The target was a zinc ribbon domain-containing protein from Gorillibacterium. Its binding site combined loops from the first half of the chain, an asparagine-rich loop further along, and neighbouring helices that offered both hydrophobic and charged side chains.

Target sequence: MMTSEMTICQSCAMPLTTPETFGTNADGSKNEEYCTYCMQDGIFLDDCSMEKQIEDCIPHVSNNNPYPDAGAARTAMHEIFPKLKRWSKER

The binder was a helical minibinder of 90 residues, which began as: QKKKKKKKKAKHYILQGINIAFIYYLLFGDDGDEDEAFLNMLENYLRNYLPKASSKASRIIESLRSSSKSSKSDYKKAFLEITELILKAQ

Predicted structure:
Amino acid sequence: MMTSEMTICQSCAMPLTTPETFGTNADGSKNEEYCTYCMQDGIFLDDCSMEKQIEDCIPHVSNNNPYPDAGAARTAMHEIFPKLKRWSKER
Amino acid sequence: QKKKKKKKKAKHYILQGINIAFIYYLLFGDDGDEDEAFLNMLENYLRNYLPKASSKASRIIESLRSSSKSSKSDYKKAFLEITELILKAQ
């Protein structure tokens, strides 16, 4: 229920705003749950844990791009990532 | 080949980080201090990564800052417009 007008990638949270951002299923059709950077041909491109994906992201976004420091980035990501379908503990 | 993949990943991480900040603001931003922190984050990103494409984005942010009555819906609309600018800028 976060927003009815914004769809986000269920692996990385980036916005899915145009068909070019959608990933692809095994049959080549558009995947509307995961972005093109996370899923192609029905396969996740990065075979890593939630924690590793968070830690890999932090250096890229911590120097005021947009987060002021790593702590702020880590806090926000740990609030959001567990709610995403890929990382949810709800089997 | 690795250079292109690395550059694509960096753009991906940046879009990811900005969207997470926005979602965090929507979920936990209940007062004006958090609105301003969100706008500062967005402005820092635009300054660093879209300086030449920033005139429309700057107007969007300035409109939000100038209005004493901006709603979360106004912020959501602005964020989506800015996200499209980021995606197009390569």
């Amino acid at each position: 229920m976060m927003t009815s007008e914004m769809t986000i990638c269920q692996s990385c949270a980036m916005p899915l705003t145009t068909p070019e951002t959608f990933g692809t299923n095994a049959d080549g059709s558009k995947n509307e749950e995961y972005c093109t950077y996370c899923m192609q041909d029905g396969i996740f491109l990065d075979d890593c844990s939630m924690e590793k994906q968070i830690e890999d992201c932090i250096p890229h976004v911590s120097n005021n791009n947009p987060y002021p420091d790593a702590g702020a980035a880590r806090t926000a990501m740990h609030e959001i990532f567990p709610k995403l379908k890929r990382w949810s503990k709800e089997r | 080949q690795k250079k292109k993949k690395k550059k694509k990943k960096a753009k991906h991480y940046i879009l990811q980080g900005i969207n997470i900040a926005f979602i965090y603001y929507l979920l936990f931003g209940d007062d004006g201090d958090e609105d301003e922190a969100f706008l500062n984050m967005l402005e820092n990103y635009l300054r660093n990564y879209l300086p030449k494409a920033s005139s429309k984005a700057s107007r969007i942010i300035e409109s939000l800052r100038s209005s004493s009555k901006s709603s979360k819906s106004d912020y959501k609309k602005a964020f989506l417009e800015i996200t499209e600018l980021i995606l197009k800028a390569q």

All structures and binding effects described here came from computation, and none from experiment. Each trial altered the working design, meaning the best binder up to that point. Edits always refer to binder residues.

Trial 1 made the edit F79I in helix 4, where the phenylalanine rested against target M6. Predicted binding was essentially unchanged, and F79 stayed. Isoleucine still reached M6, suggesting that this contact did not require an aromatic ring.

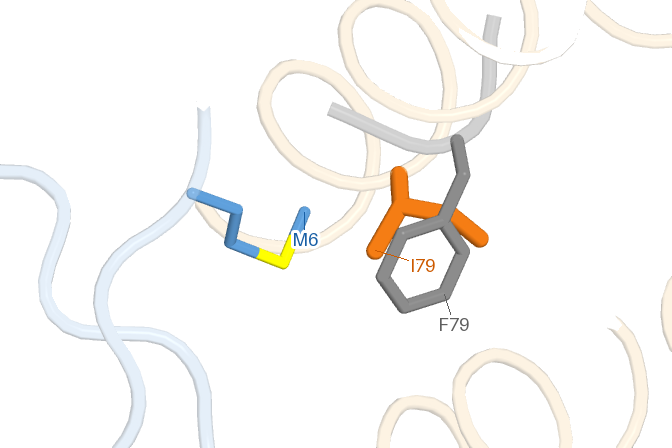
F79I beside target M6, with the old side chain in gray, the new one in orange and the target in blue. Dashes in these pictures mark polar contacts in a single prediction; the text goes by what most predictions agree on, which may be fewer bonds.

Trial 2 applied Y13E+N19D+I20V to helix 1. Y13 lay against target D56, C57 and H60; N19 hydrogen-bonded to the backbone of target A13 and touched P15; I20 sat among target A13, A76, M77, I80 and F81. The result was a predicted loss, and the edits were dropped. No reliable bound arrangement emerged. Shrinking a side chain in a hydrophobic pocket or placing a negative charge near target D56 could each have contributed.

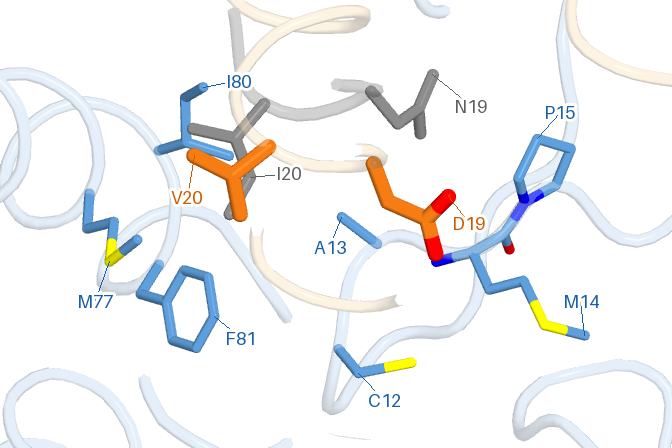
I20V and N19D with target A13, P15, M77, I80 and F81.

In trial 3, I23L changed a helix 1 residue that touched target M2, I8 and I80. Predicted binding improved, and L23 entered the working design. Leucine kept I8 and I80 but no longer met M2, so the contacts alone did not explain the gain. Leucine branches farther from the backbone than isoleucine and generally suits a helix better, which may have helped.

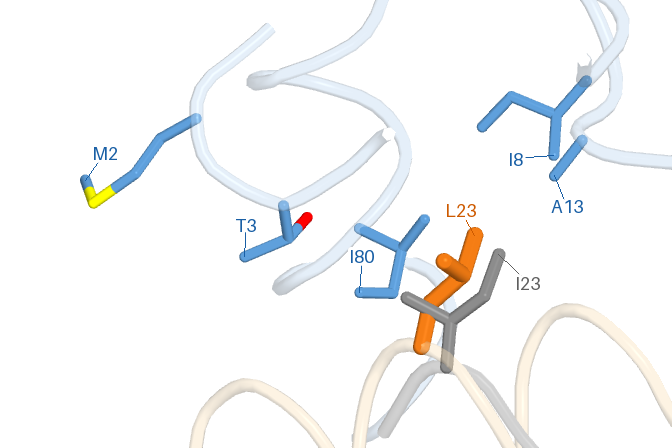
I23L among target M2, T3, I8, A13 and I80.

Trial 4 combined K5N+K8N+Y49T. In the binder's opening loop, K5 touched target L45 and D46 and K8 touched target Y37, while Y49 in helix 2 hydrogen-bonded to target N65. Predicted binding stayed about level, so the working design was retained. None of the replacements held a lasting contact, which suggested that the original interactions added little overall.

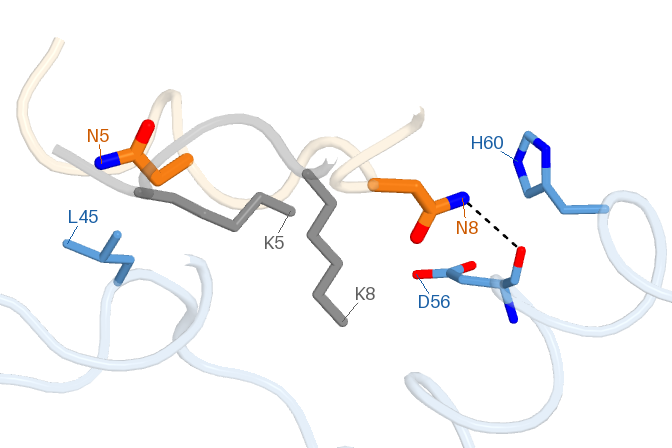
K8N and K5N with target L45, D56 and H60, the old binder superimposed on the new pose.

Trial 5 introduced H12Y+I18F+Y45T. In helix 1, H12 met target C12, M14 and Y37, and I18 met target P66; Y45 in helix 2 had no consistent partner. A large predicted gain followed, and all three edits were carried forward. Y12 lay against target M14, T21 and Y37 and hydrogen-bonded to E20, while F18 stayed on target P66. T45 bonded to the backbone of target N64 and touched N65. New hydrogen bonds on separate parts of the site offered a plausible explanation, although no single edit could be credited.

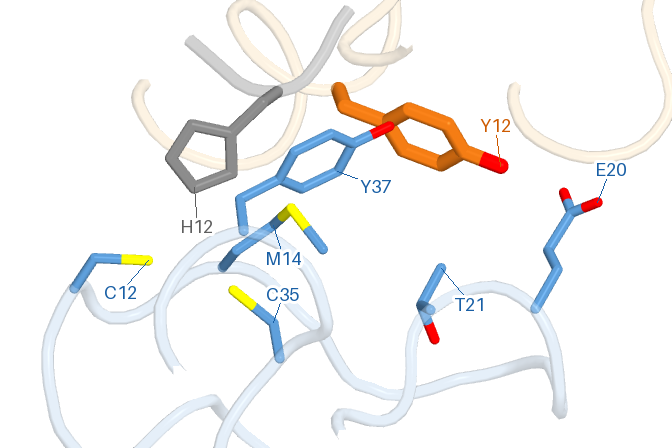
H12Y with target C12, M14, E20, T21 and Y37.

Trial 6 tested G17W+K76R+L87I. G17 in helix 1 only grazed target V61, P66 and Y67. In helix 4, K76 formed a salt bridge with target E5, and L87 touched target T17. Predicted binding was greatly reduced, and the set was discarded. R76 and I87 kept the same partners. W17 reached target V61, N65, P68, A73 and A76, but the backbone hydrogen bond from binder A21 to target Y67 disappeared. The bulky ring may have pushed the helix off a loop that glycine had let it approach closely.

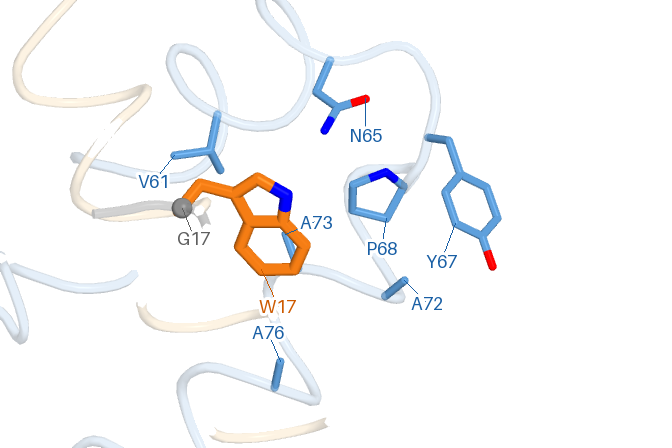
G17W with target V61, N65, Y67, P68, A73 and A76.

Trial 7 placed L15S+L23A+Y24I+L27M along helix 1. On the target, L15 had contacted P15, L23 had contacted I80, Y24 had covered A76, E79 and I80, and L27 had met K83. This brought a large predicted loss, and nothing was kept. The binder could not be placed with confidence, leaving no new contacts to interpret. Removing so much hydrophobic surface from one helix was a possible cause.

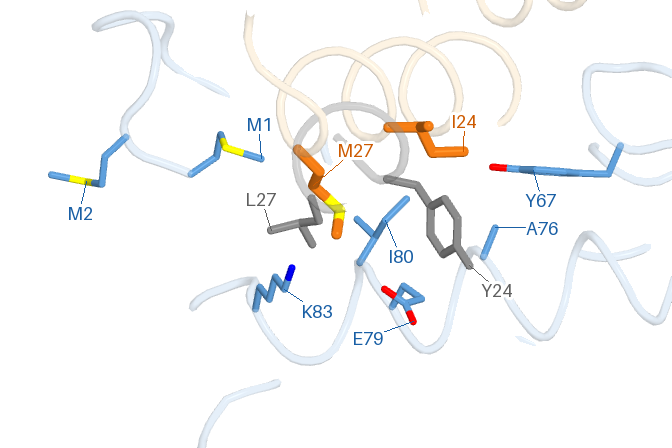
Y24I and L27M with target M2, Y67, A76, E79, I80 and K83.

The edits in trial 8 were L23I+F28L+T83I. L23 touched target I80, F28 leaned on target E79, and T83 in helix 4 brushed target T17. Predicted binding was reduced, leaving the working design as it was. I23 met target I8 and I80 and I83 met target P15, but L28 lost hold of the target. Because the set reversed the favorable edit of trial 3, isoleucine at 23 probably bore part of the cost.

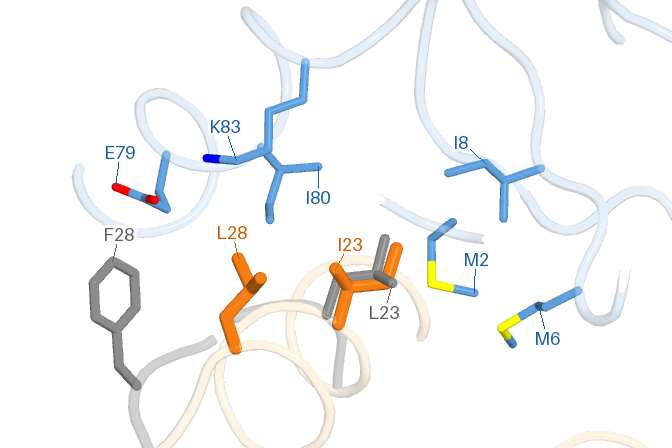
L23I and F28L near target M2, I8, E79, I80 and K83.

Trial 9 made K7L+L26F+F79A. K7 skimmed target Y37, L26 had no regular target partner, and F79 rested on target M6. The predicted loss was large, and the edits were set aside. None of the new residues engaged the target steadily. The binder shifted, and its Y12 lost the hydrogen bond to target E20. Given that isoleucine had been tolerated at 79, alanine may have been too small to support helix 4 against M6, though the other edits could also have mattered.

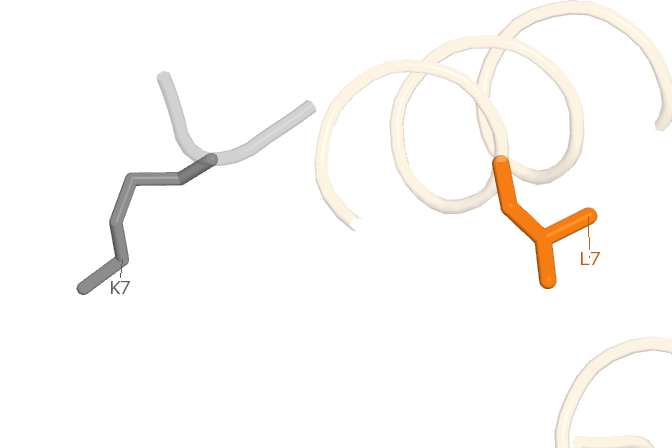
K7L with the old binder superimposed on the new pose and no target residue near enough to draw.

Trial 10 brought in A21E+F22L+K76P. A21 touched target Y67 and bonded to it through the backbone, F22 had no persistent contact, and K76 paired with target E5. Predicted binding fell sharply, so none was adopted. E21 kept the bond and also touched target P66, while L22 and P76 met target M6. The salt bridge was gone, and binder M41 left target P66 and Y67. Glutamate may have crowded that loop, and proline, which lacks a backbone amide hydrogen, may have disturbed helix 4.

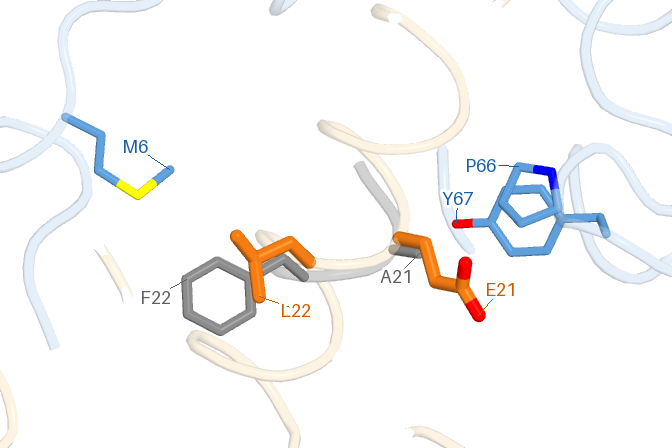
A21E and F22L with target M6, P66 and Y67.

Trial 11 tried F18L+Y24Q+K76E. F18 sat on target P66, Y24 lay across target A76, E79 and I80, and K76 still paired with target E5. The set gave a predicted gain and joined the working design. L18 kept the proline contact. Q24 stayed against target A76 and I80 while hydrogen-bonding to Y67 and E79, a role suited to an amide that can both donate and accept. Those bonds may have outweighed the placement of E76 near the like-charged target E5.

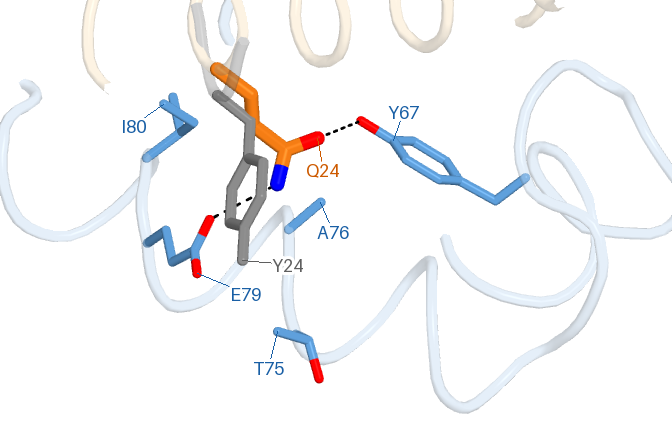
Y24Q with target Y67, T75, A76, E79 and I80.

Trial 12 combined L15T+Q16R+E76D+K77R. L15 touched target P15, Q16 bonded to the backbone of target C12, E76 lay near target E5, and K77 had no stable partner. Predicted binding was reduced, and the edits were left behind. T15 met target M14 and P15, D76 bonded to target S4 and the backbone of E5, and R77 remained unengaged. R16 touched target C12 without the hydrogen bond, and its long, charged side chain may have fitted poorly in these largely nonpolar surroundings.

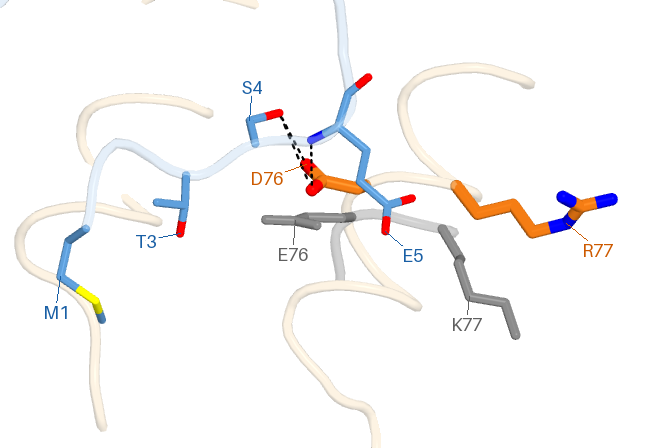
E76D and K77R beside target M1, T3, S4 and E5.

In trial 13 the edits were Q16M+N19S+F28N+D31S. Q16 and N19 bonded to the backbones of target C12 and A13 respectively, F28 lay against target E79, and the loop residue D31 made no lasting contact. Predicted binding improved, and all four were carried forward. M16 settled against target C12 and C57, S19 preserved the bond to A13, N28 hydrogen-bonded to E79, and S31 remained free. A flexible nonpolar chain beside cysteines and an amide beside glutamate both seemed good matches, but their contributions could not be separated.

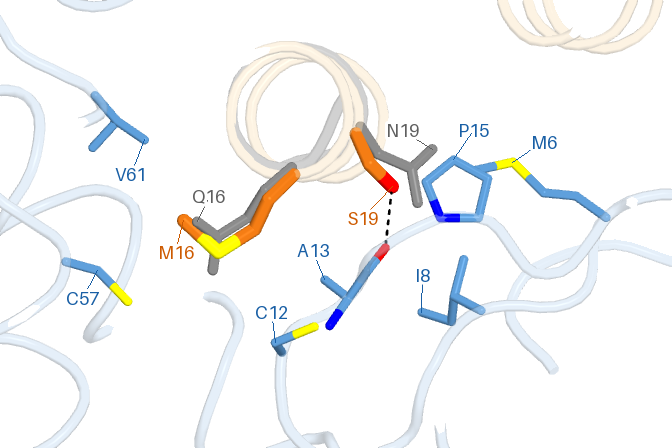
Q16M and N19S with target C12, A13, P15, C57 and V61.

Trial 14 applied M16F+L26I+T45V+E76D. M16 touched target C12 and C57, L26 grazed target T3, T45 bonded to the backbone of target N64, and E76 now bonded to target T3 and the backbone of M6. A predicted loss resulted, and the working design stood. F16 reached further, to target V61, M77 and F81, and I26 brushed target M1. However, V45 lacked the hydroxyl for the N64 bond, D76 lost the M6 bond, and binder S19 lost its bond to target A13. The extra hydrophobic contact apparently failed to repay the missing hydrogen bonds.

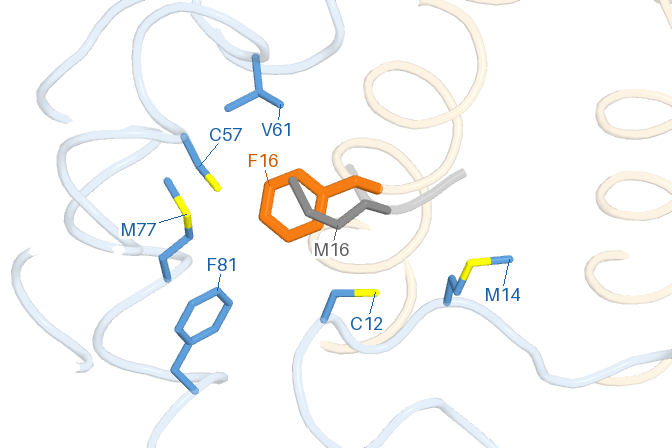
M16F among target C12, M14, C57, V61, M77 and F81.

Trial 15 tested K6E+I14V+K69S. K6 hydrogen-bonded to target T36 and lay against Y37, I14 only just reached target N65, and K69 had no steady partner. Predicted binding was reduced, so the set was dropped. E6 lost the lysine's contacts, while V14 and S69 behaved much like their predecessors. Binder T45 and Y49 also lost their bonds to the target backbone. Either the charge reversal or looser support from the smaller valine could have been responsible.

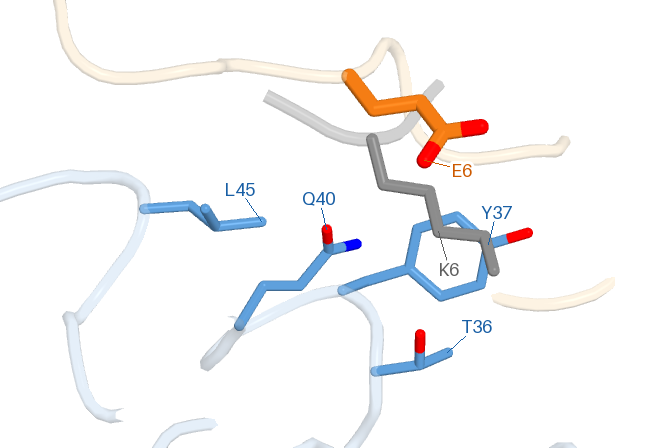
K6E with target T36, Y37, Q40 and L45.

Trial 16 made the lone edit Y49N, replacing a tyrosine that bonded to the backbone of target N63 and touched N65. There was no appreciable change in predicted binding, and Y49 remained. N49 hydrogen-bonded to target N65 instead, while binder T45 lost its bond to target N64. Together with trial 4, this suggested that position 49 tolerated smaller polar residues.

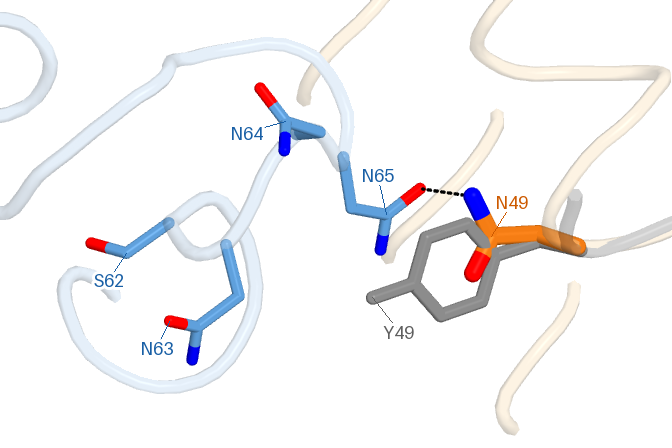
Y49N beside target S62, N63, N64 and N65.

Trial 17 introduced Y12L+I14V+L23V. Y12 contacted target C12, M14 and Y37, I14 skimmed target N65, and L23 met target M2, I8 and I80. The outcome was a large predicted loss, and the edits were not kept. L12 no longer reached C12, V23 retained only I80, and V14 remained marginal. Binder I20 and Q24 also came away from target I80. Shrinking several side chains together probably loosened the fit of helix 1.

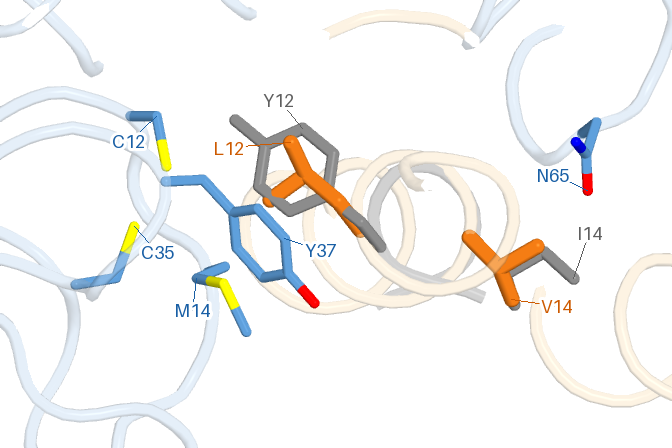
Y12L and I14V with target C12, M14, C35, Y37 and N65.

The best design overall was the one from trial 13, carrying H12Y+Q16M+I18L+N19S+I23L+Y24Q+F28N+D31S+Y45T+K76E. It showed a large predicted gain over the start and had a confidently modelled interface.

Final sequence: QKKKKKKKKAKYYILMGLSIAFLQYLLNGDSGDEDEAFLNMLENTLRNYLPKASSKASRIIESLRSSSKSSKSDYEKAFLEITELILKAQ

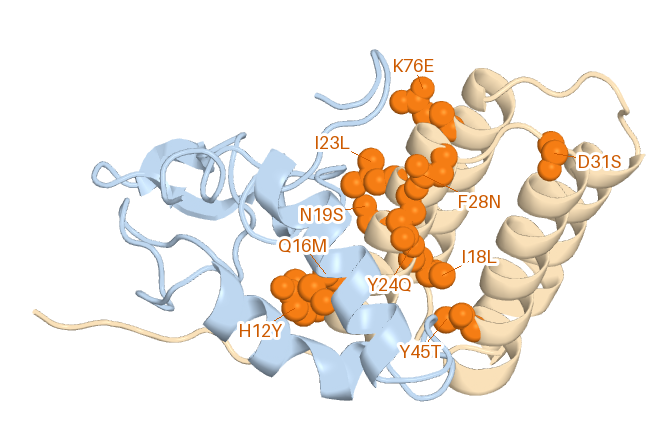
The whole final complex, with the target in pale blue, the binder in pale orange and the side chains that differ from the start as orange spheres.

The predictions favored a binder whose helix 1 carried the interface with well-fitted hydrophobic side chains. I20 sat among target Y67, A76, M77, I80 and F81, L23 met target M2, I8 and I80, M16 met target C12 and C57, and Y12 lay against target M14 and Y37. The small G17 and A21 appeared to let the helix approach target Y67. Around this core, the favored residues were neutral hydrogen-bonding ones: S19 for the backbone of target A13, Q24 and N28 for target E79, and T45 in helix 2 for the backbone of target N64. Helix 4 covered target M6 with a sizeable hydrophobic residue at 79, assisted by E76, while position 49 was permissive.

Only the preference for leucine at 23 was isolated as a gain by a single edit, so the other preferences remained inferences. With that caution, the predictions argued against shrinking positions 12, 20 or 23, cutting 79 down to alanine, putting large rings at 16 or 17, introducing charge at 13, 16, 19 or 21, reversing the charge at 6, and placing proline at 76. They favored preserving the close fit and its hydrogen bonds over adding contact through bulk alone.